# Substitutions in a minibinder for an Alteromonadaceae DUF4440 protein

The target is a DUF4440 domain-containing protein from Alteromonadaceae.

Target sequence: MREISYSLTFFLFLVSFATSSASSPQCHTNEITEKIVQQRDLFNKAIKEADADAIAAILSESVILVTGSDSVLFTGKQAQLDIWQSDFDKGDERDIYLRTTQCVTISNLGFLAMEYGEWKGSRGDNLLFSGSYSAKWRFNNASQSWLLEAEIYMTDFVK

Starting minibinder: SIASISQEELLELFRRAPGGFSFDSEFARLAFLMMRARRGEVSPEESRREFEEIIRELARWAPELARDVRRAAE

A model of the two together, with the target as the first chain:
């Protein structure tokens, strides 16, 4: 009975309310958070639509990616775009990745943020694998937008 | 058998193949099957059946890699 209560309490406080410890990062819910979530939503849309130009608009030139299962490091915007294009060239049978933001923490410097979330990889209606990720964002003055400068993925579940 | 290939051998095959992010699902699925087979969590018949299903899916867009993985698992 108490364990069910803890589960409900933990679920109710996913936004780090009263059960958060002092060592846990505090999630921010402000205008910058909204802009970062919007960028993540644009990325998800670009993946679904196979739109590499839309992805390119979100990535910084020096972006890095560490992949979730095989831990490959990709450095640079073009390296990541080449991988996305190769994936898109598979057509209708490719895996569709959906990232869901769970938490954004914004640096007191004002131009850096960390994003934490969960991801799913599906082919059609079939969920194939899922896990977690962390990402670093930087505000770019020239484009007046938050650009992605790092992502680290971890595969947690495989069907 | 699928239990005879190591995760490092499987990773090497995937890293040499041209391809991108989507190869990770087949790699993860094969790696998980190998671990289950080595732990005795699946029968040899079920292990072979699952292996062939994953390889069939892989072969649709990476046929050379699928052949290489199949050969390495023999």
């Amino acid at each position: 009975m108490r364990e069910i209560s803890y589960s409900l309490t933990f679920f109710l406080f996913l936004v780090s309310f009263a059960t958060s410890s002092a060592s846990s990062p505090q999630c921010h819910t402000n205008e910058i958070t909204e802009k970062i979530v919007q960028q993540r939503d644009l990325f998800n849309k670009a993946i679904k639509e196979a739109d590499a130009d839309a992805i390119a608009a979100i990535l910084s030139e020096s972006v890095i990616l560490v992949t979730g299962s095989d831990s490959v490091l990709f450095t640079g915007k073009q390296a990541q775009l080449d991988i996305w294009q190769s994936d898109f060239d598979k057509g209708d049978e490719r895996d569709i990745y959906l990232r869901t933001t769970q938490c954004v923490t914004i640096s007191n410097l004002g131009f850096l943020a960390m994003e934490y979330g969960e991801w799913k990889g599906s082919r059609g209606d079939n969920l194939l694998f899922s896990g977690s990720y962390s990402a670093k964002w930087r505000f770019n003055n020239a484009s007046q937008s938050w650009l992605l400068e790092a992502e680290i993925y971890m595969t947690d579940f495989v069907k | 058998s699928i239990a005879s290939i190591s995760q490092e051998e499987l990773l090497e095959l995937f890293r040499r193949a041209p391809g991108g992010f989507s190869f990770d699902s087949e790699f993860a699925r094969l790696a998980f099957l190998m671990m289950r087979a080595r732990r005795g969590e699946v029968s040899p018949e079920e292990s072979r059946r699952e292996f062939e299903e994953i390889i069939r899916e892989l072969a649709r867009w990476a046929p050379e890699l699928a052949r290489d993985v199949r050969r390495a698992a023999e």

All structures and changes in binding described here were computed, and none was checked by experiment.

## Helix 2 and its approach

The first variant was Ser25→Gly + Glu26→Phe, both in binder helix 2. The starting design could not be placed reliably on the target, so neither residue had known partners. The pair was predicted to be damaging. Placement stayed uncertain, leaving no contacts to explain the result.

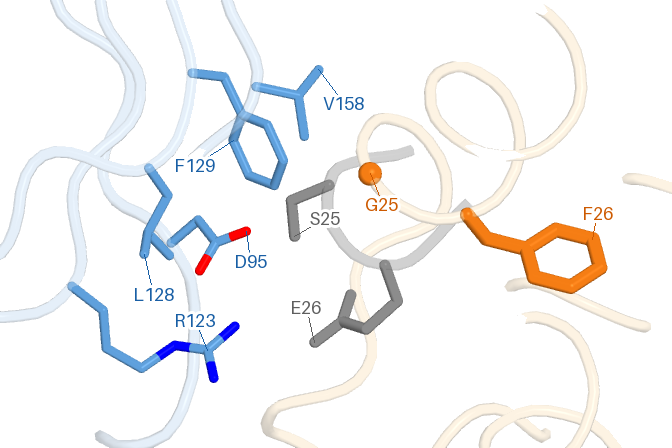
Ser25→Gly + Glu26→Phe near target Arg123, Leu128 and Phe129, with old side chains gray, new ones orange and target residues blue. Dashes in these pictures mark polar contacts in a single prediction; the text follows the consensus of the predictions, so the two can differ.

Ser25→Tyr changed only the first of those unplaced residues. It was predicted to stabilize the complex and became the working design. The binder now had a defined position, with Tyr25 against target Leu128 and Phe129. The ring probably covered a hydrophobic patch that serine was too small to use.

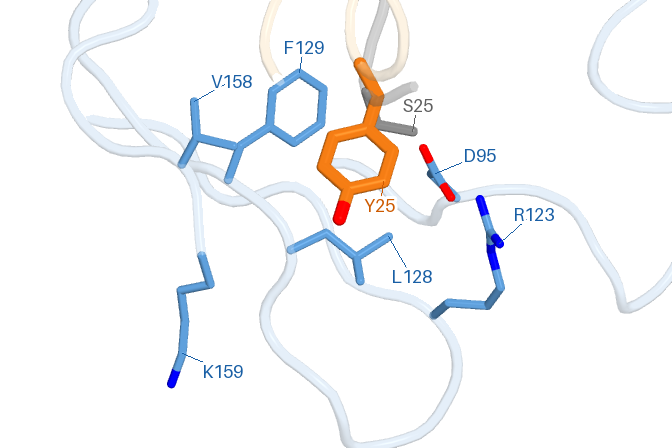
Ser25→Tyr with target Leu128, Phe129 and Val158.

Phe27→Leu shrank a helix 2 side chain resting on target Ser69 and Asp70. The prediction was that it would destabilize the complex. Leucine kept both partners, perhaps covering them less fully. Elsewhere, binder Phe21 moved from target Ser86 to Leu65, Ile83 and Trp84, while binder Arg15 and Gly20 lost hydrogen bonds to target Ser71 and Ser86, respectively.

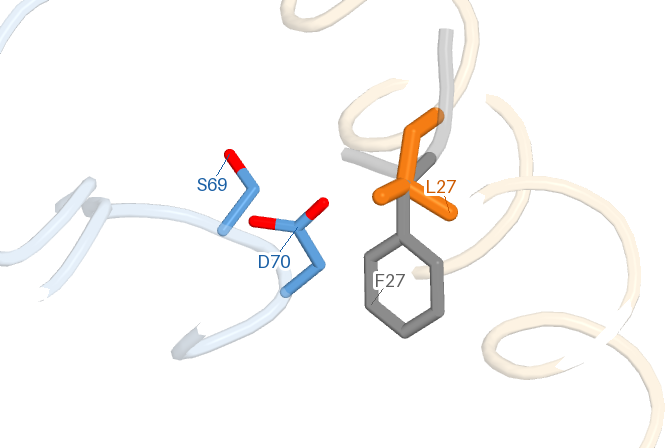
Phe27→Leu beside target Ser69 and Asp70.

Next came Ala28→Met, where the alanine lightly brushed target Ser69, Phe129, Thr155 and Val158. This was predicted to be severely damaging. The binder no longer docked reliably, suggesting that the space between those residues could not take a long side chain.

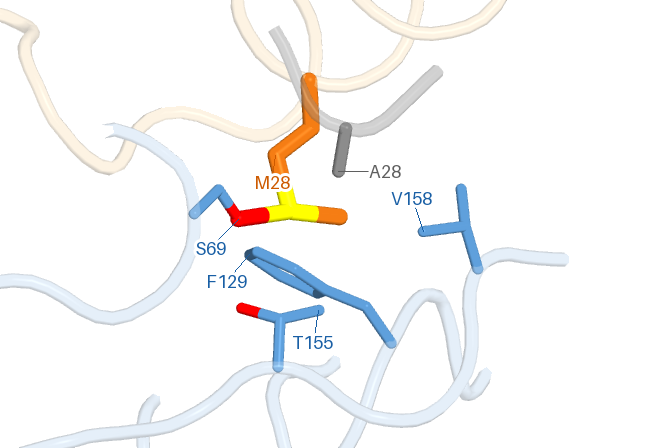
Ala28→Met among target Ser69, Phe129, Thr155 and Val158.

Tyr25→Asn + Phe27→Leu replaced both the ring on target Leu128 and Phe129 and the ring on Ser69 and Asp70. Strong destabilization was predicted, and no dependable placement remained. Since the leucine alone had cost less, losing the tyrosine probably added to the harm.

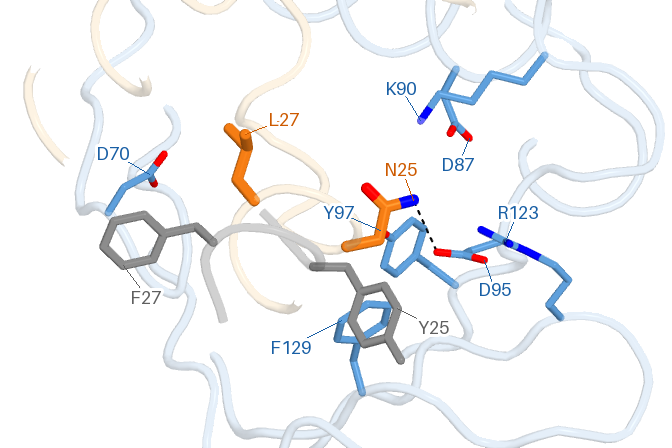
Tyr25→Asn + Phe27→Leu with target Asp70, Arg123 and Phe129.

In Ser22→Asp + Phe27→Met, the loop serine had only grazed target Ile83 and Lys90, while Phe27 lay against Ser69 and Asp70. The variant was predicted to be damaging, and its position was uncertain. Flexible methionine may have been a poor stand-in for a flat ring, but the aspartate could also have been responsible.

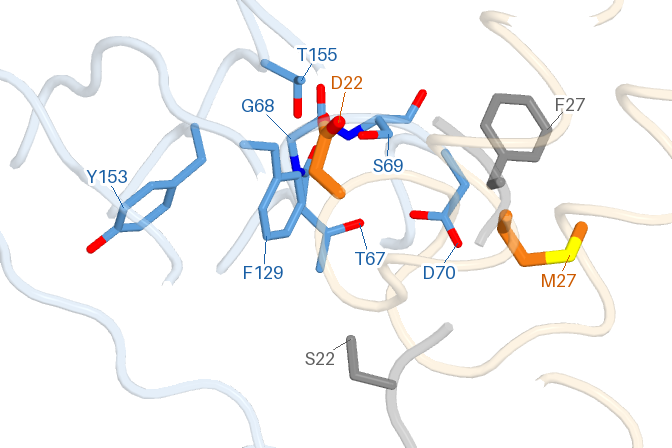
Ser22→Asp + Phe27→Met laid onto the earlier design's pose, near target Ser69, Asp70 and Phe129.

## Helix 3, the loop and helix 2

Phe32→Arg + Glu57→Phe changed a helix 2 residue touching target Val158 and a helix 3 residue at the edge of target Arg123. The combination was predicted to be advantageous and was carried forward. Arg32 made little contact with Val158, whereas Phe57 lay against target Glu93 and Arg123. A ring can cover the hydrocarbon stems of such charged residues, though neither substitution was tested alone.

Binder Phe21 gained contact with target Leu65 and Trp84 and a backbone hydrogen bond to Tyr97. The bonds from binder Arg15 and Gly20 disappeared, as with Phe27→Leu, so their loss alone seems a poor explanation for that earlier result.

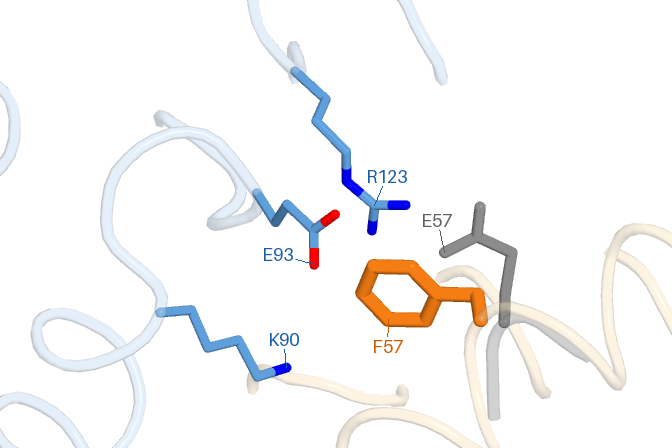
Glu57→Phe with target Lys90, Glu93 and Arg123.

Gly20→Leu + Arg60→Ser altered a loop glycine skimming target Phe74 and Ile83, and a helix 3 arginine salt-bridged to target Glu93. Together they were predicted to destabilize the complex. Leu20 only brushed target Asp82, Ile83 and Ser86, and Ser60 had no lasting partner. Binder Arg15 and Arg32 gained hydrogen bonds, but Phe21 lost its bond to target Tyr97. The missing salt bridge was one plausible cost.

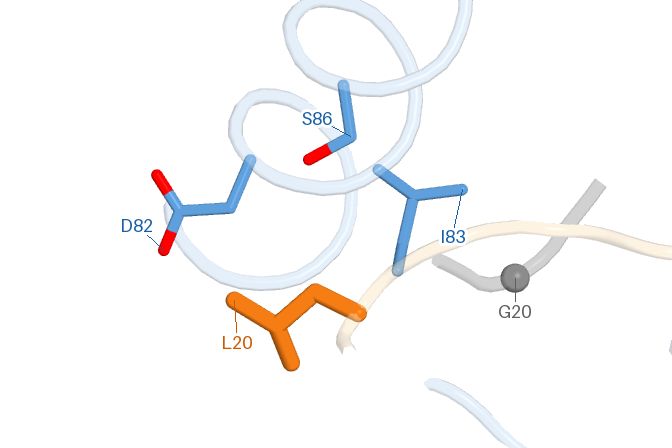
Gly20→Leu near target Asp82, Ile83 and Ser86, with the old binder laid onto the new pose.

Phe21→Leu + Ser22→Arg changed adjacent loop residues. Phe21 had nestled among target Leu65, Thr67, Ile83, Trp84 and Tyr97, and Ser22 had hydrogen-bonded to Asp87 and Lys90. The predicted effect was highly damaging, with no credible docking left. Leucine may have underfilled the hydrophobic site, and arginine may have been too bulky and positive beside Lys90.

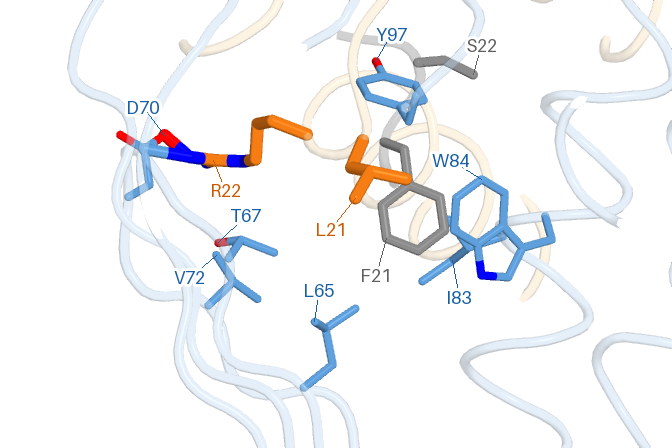
Phe21→Leu + Ser22→Arg with target Leu65, Ile83, Trp84 and Tyr97.

With Asp24→Phe + Glu26→Arg, two acids in helix 2 were replaced. Asp24 had hydrogen-bonded to the backbone of target Gly68, Ser69 and Asp70 and touched Phe129, while Glu26 formed a salt bridge with target Arg123. This variant was predicted to destabilize the complex greatly, and it could not be placed with confidence. Phenylalanine could not supply those hydrogen bonds, and Arg26 would probably repel Arg123.

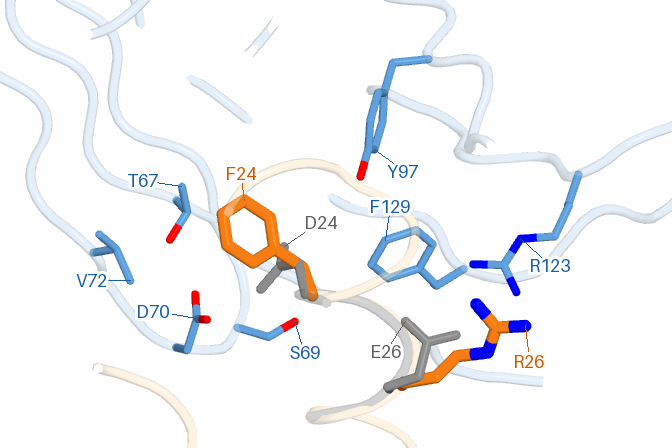
Asp24→Phe + Glu26→Arg laid onto the earlier design's pose, near target Ser69, Asp70 and Arg123.

Asp24→Glu + Tyr25→Gly lengthened the acid bound to the target's Gly68–Asp70 loop and removed the ring from Leu128, Phe129 and Val158. It was predicted to be very damaging. Glu24 still hydrogen-bonded to the backbone of target Gly68 and Ser69 and added a bond to Thr155, but Gly25 scarcely reached Asp95 and Phe129. Lost hydrophobic cover seemed the likelier cause.

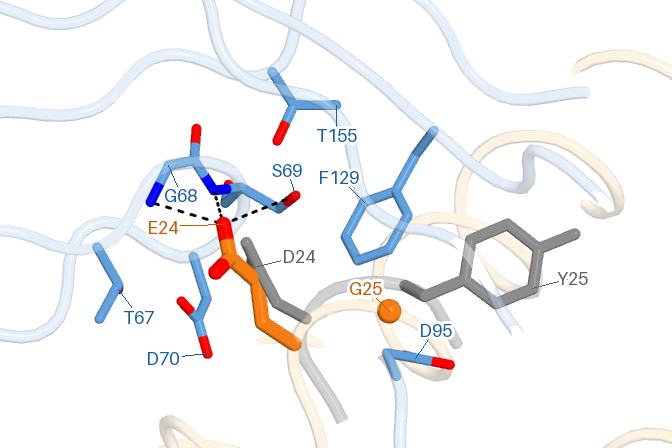
Asp24→Glu + Tyr25→Gly with target Gly68, Ser69, Phe129 and Thr155.

## Helix 1 and the target's Asp70 loop

Arg15→Ile + Arg60→Met replaced a helix 1 arginine in light contact with target Asp70 and Ser71, along with the arginine paired with Glu93. A large destabilization was predicted. Ile15 only grazed target Val72, Met60 made faint contact with Glu93, and binder Asp24 no longer sat snugly on target Gly68. Removing positive charge beside two target acids probably hurt, though the shares could not be separated.

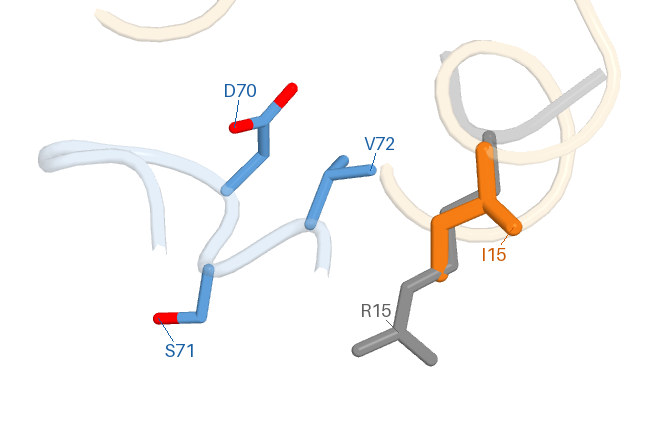
Arg15→Ile near target Asp70, Ser71 and Val72.

Leu11→Arg + Asp24→Glu changed a helix 1 leucine leaning on target Asp70 and the aspartate hydrogen-bonded to that same loop. The pair was predicted to stabilize the complex, making it the new working design. Arg11 kept the Asp70 contact and hydrogen-bonded to the backbone of target Asp70 and Ser71. Glu24 gave up the aspartate's hydrogen bonds and rested on target Thr67 and Phe129, still close to Asp70's like charge. Binder Tyr25 gained a bond to the backbone of target Lys159.

Arginine plausibly suited this acidic spot better than leucine, but neither substitution can be credited alone.

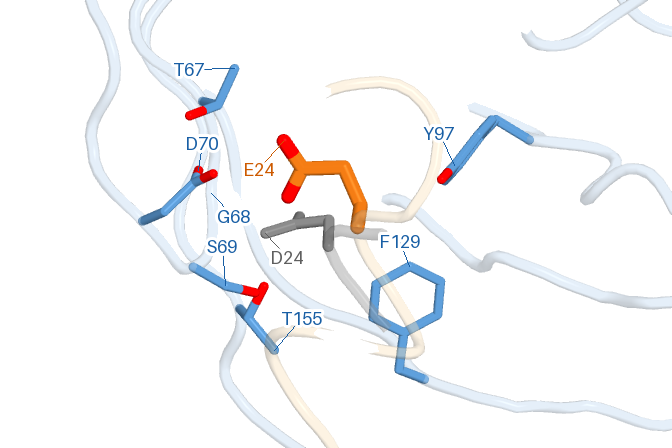
Asp24→Glu with target Thr67, Asp70 and Phe129.

## The binder loop and the face toward Val158

Phe21→Arg replaced the loop ring, which by now sat on target Val72 and Phe74. It was predicted to be strongly damaging. The binder adopted a different pose, in which Arg21 had no consistent target contact. A charged side chain was probably a poor match for that nonpolar surface.

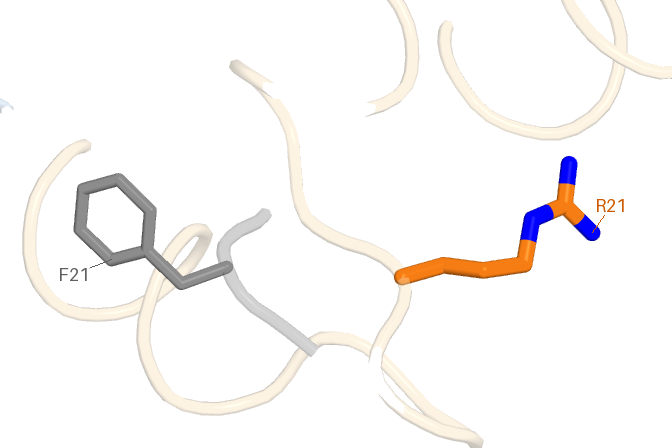
Phe21→Arg, with the old binder laid onto the new pose and no target residue close enough to draw.

Phe21→Arg + Arg29→His paired that substitution with one in helix 2, where Arg29 lightly touched target Val158 and Lys159. Again the complex was predicted to be greatly destabilized. Arg21 lay against target Tyr97, near the like charge of Arg99, and His29 just reached Val158. Binder Arg11, Glu24 and Tyr25 each lost an interaction, suggesting that the disturbance spread across the interface.

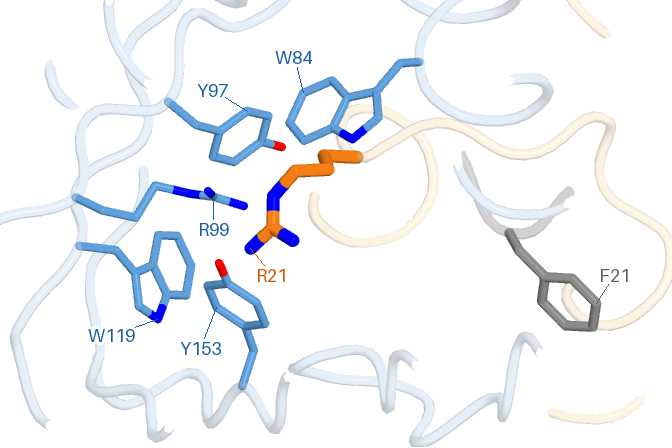
Phe21→Arg near target Trp84, Tyr97 and Arg99, with the old binder laid onto the new pose.

Ala28→Val modestly enlarged a side chain that now rested on target Val158. The substitution was predicted to be highly damaging. Valine touched both Ser69 and Val158, and binder Glu24 gained hydrogen bonds to target Ser69. However, binder Tyr25 lost its bond to target Lys159, and Phe57 left Glu93. As with methionine, extra bulk probably prevented the helix from seating properly.

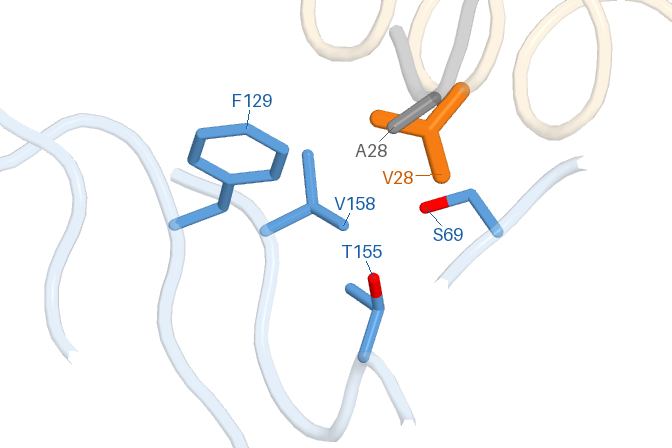
Ala28→Val among target Ser69, Phe129, Thr155 and Val158.

Arg29→His + Arg70→Leu involved the arginine at the fringe of target Val158 and Lys159, and a helix 4 arginine with no steady partner. It was predicted to be tolerated, with essentially no change, and was not carried forward. His29 kept the same faint contacts and Leu70 made no lasting ones. This suggested that Arg21 had caused the harm in the earlier His29 variant.

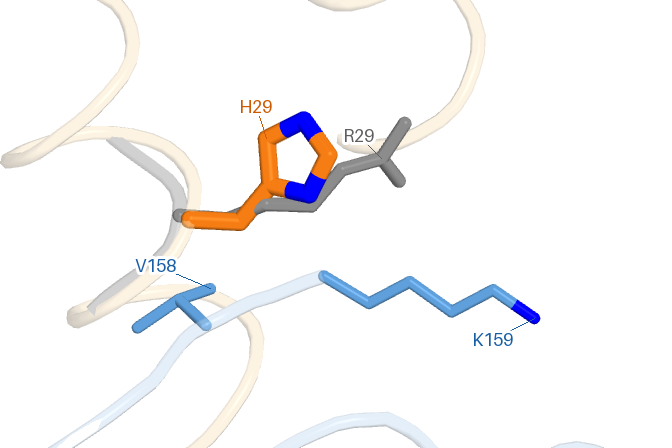
Arg29→His beside target Val158 and Lys159.

Tyr25→Gly removed the side chain covering target Leu128, Phe129 and Val158, at the position bonded to the Lys159 backbone. The model predicted severe destabilization. Glycine only skimmed target Asp95, Tyr97 and Phe129. Binder Glu24 gained contacts with target Ser69, but Trp61 came away from target Glu93, and Arg29 approached the like charge of target Arg123. This single substitution supported the ring's role as an anchor, although glycine may also have loosened the helix.

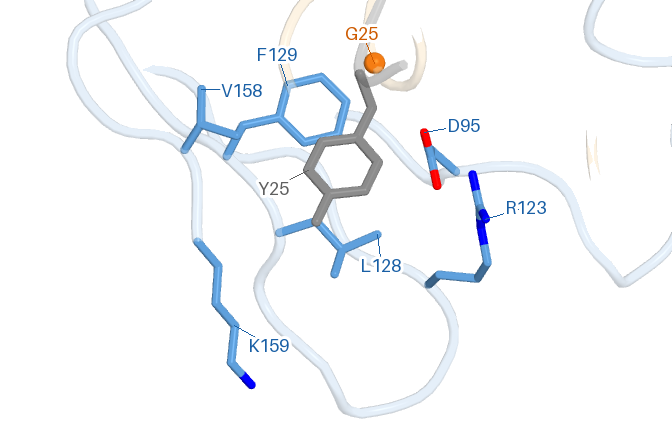
Tyr25→Gly with target Leu128, Phe129, Val158 and Lys159.

## The resulting interface

The best design carried Leu11→Arg + Asp24→Glu + Ser25→Tyr + Phe32→Arg + Glu57→Phe. It was predicted to form a much more stable complex than the starting design, with a confidently modelled interface.

Final minibinder: SIASISQEELRELFRRAPGGFSFEYEFARLARLMMRARRGEVSPEESRREFEEIIRFLARWAPELARDVRRAAE

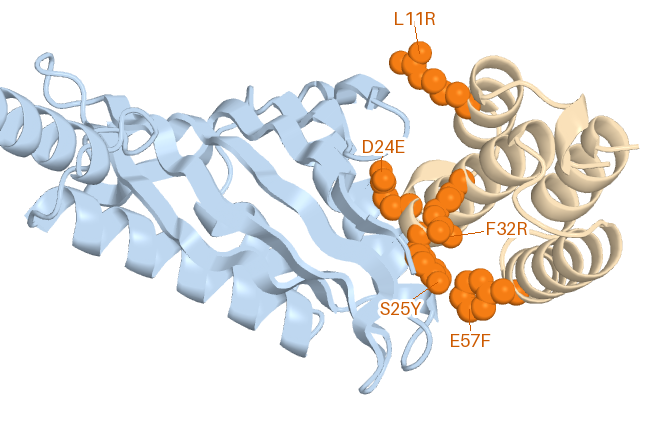
The whole final complex, with the target pale blue, the binder pale orange and side chains that differ from the start as orange spheres.

The predictions favored aromatic rings at three binder positions: Tyr25 on target Leu128, Phe129 and Val158, Phe21 on Val72 and Phe74, and Phe27 on Ser69 and Asp70. Each was supported by a single substitution. So was a small side chain at binder position 28, where alanine outperformed both valine and methionine.

Around that core, the predictions favored complementary charges, though the evidence came from paired substitutions. Binder Arg11 sat by target Asp70, Glu26 paired with Arg123, and Arg60 paired with Glu93. Binder Phe57 covered target Glu93 and Arg123, while Trp61, never varied, lay against Lys90 and Glu93. Binder position 24 accommodated either acid, Ser22 fitted beside target Asp87 and Lys90, and positions 29 and 70 appeared permissive.

The predictions argued against shrinking the rings, putting arginine at binder position 21, adding bulk at 28, or stripping away the charged partners of target Glu93 and Arg123.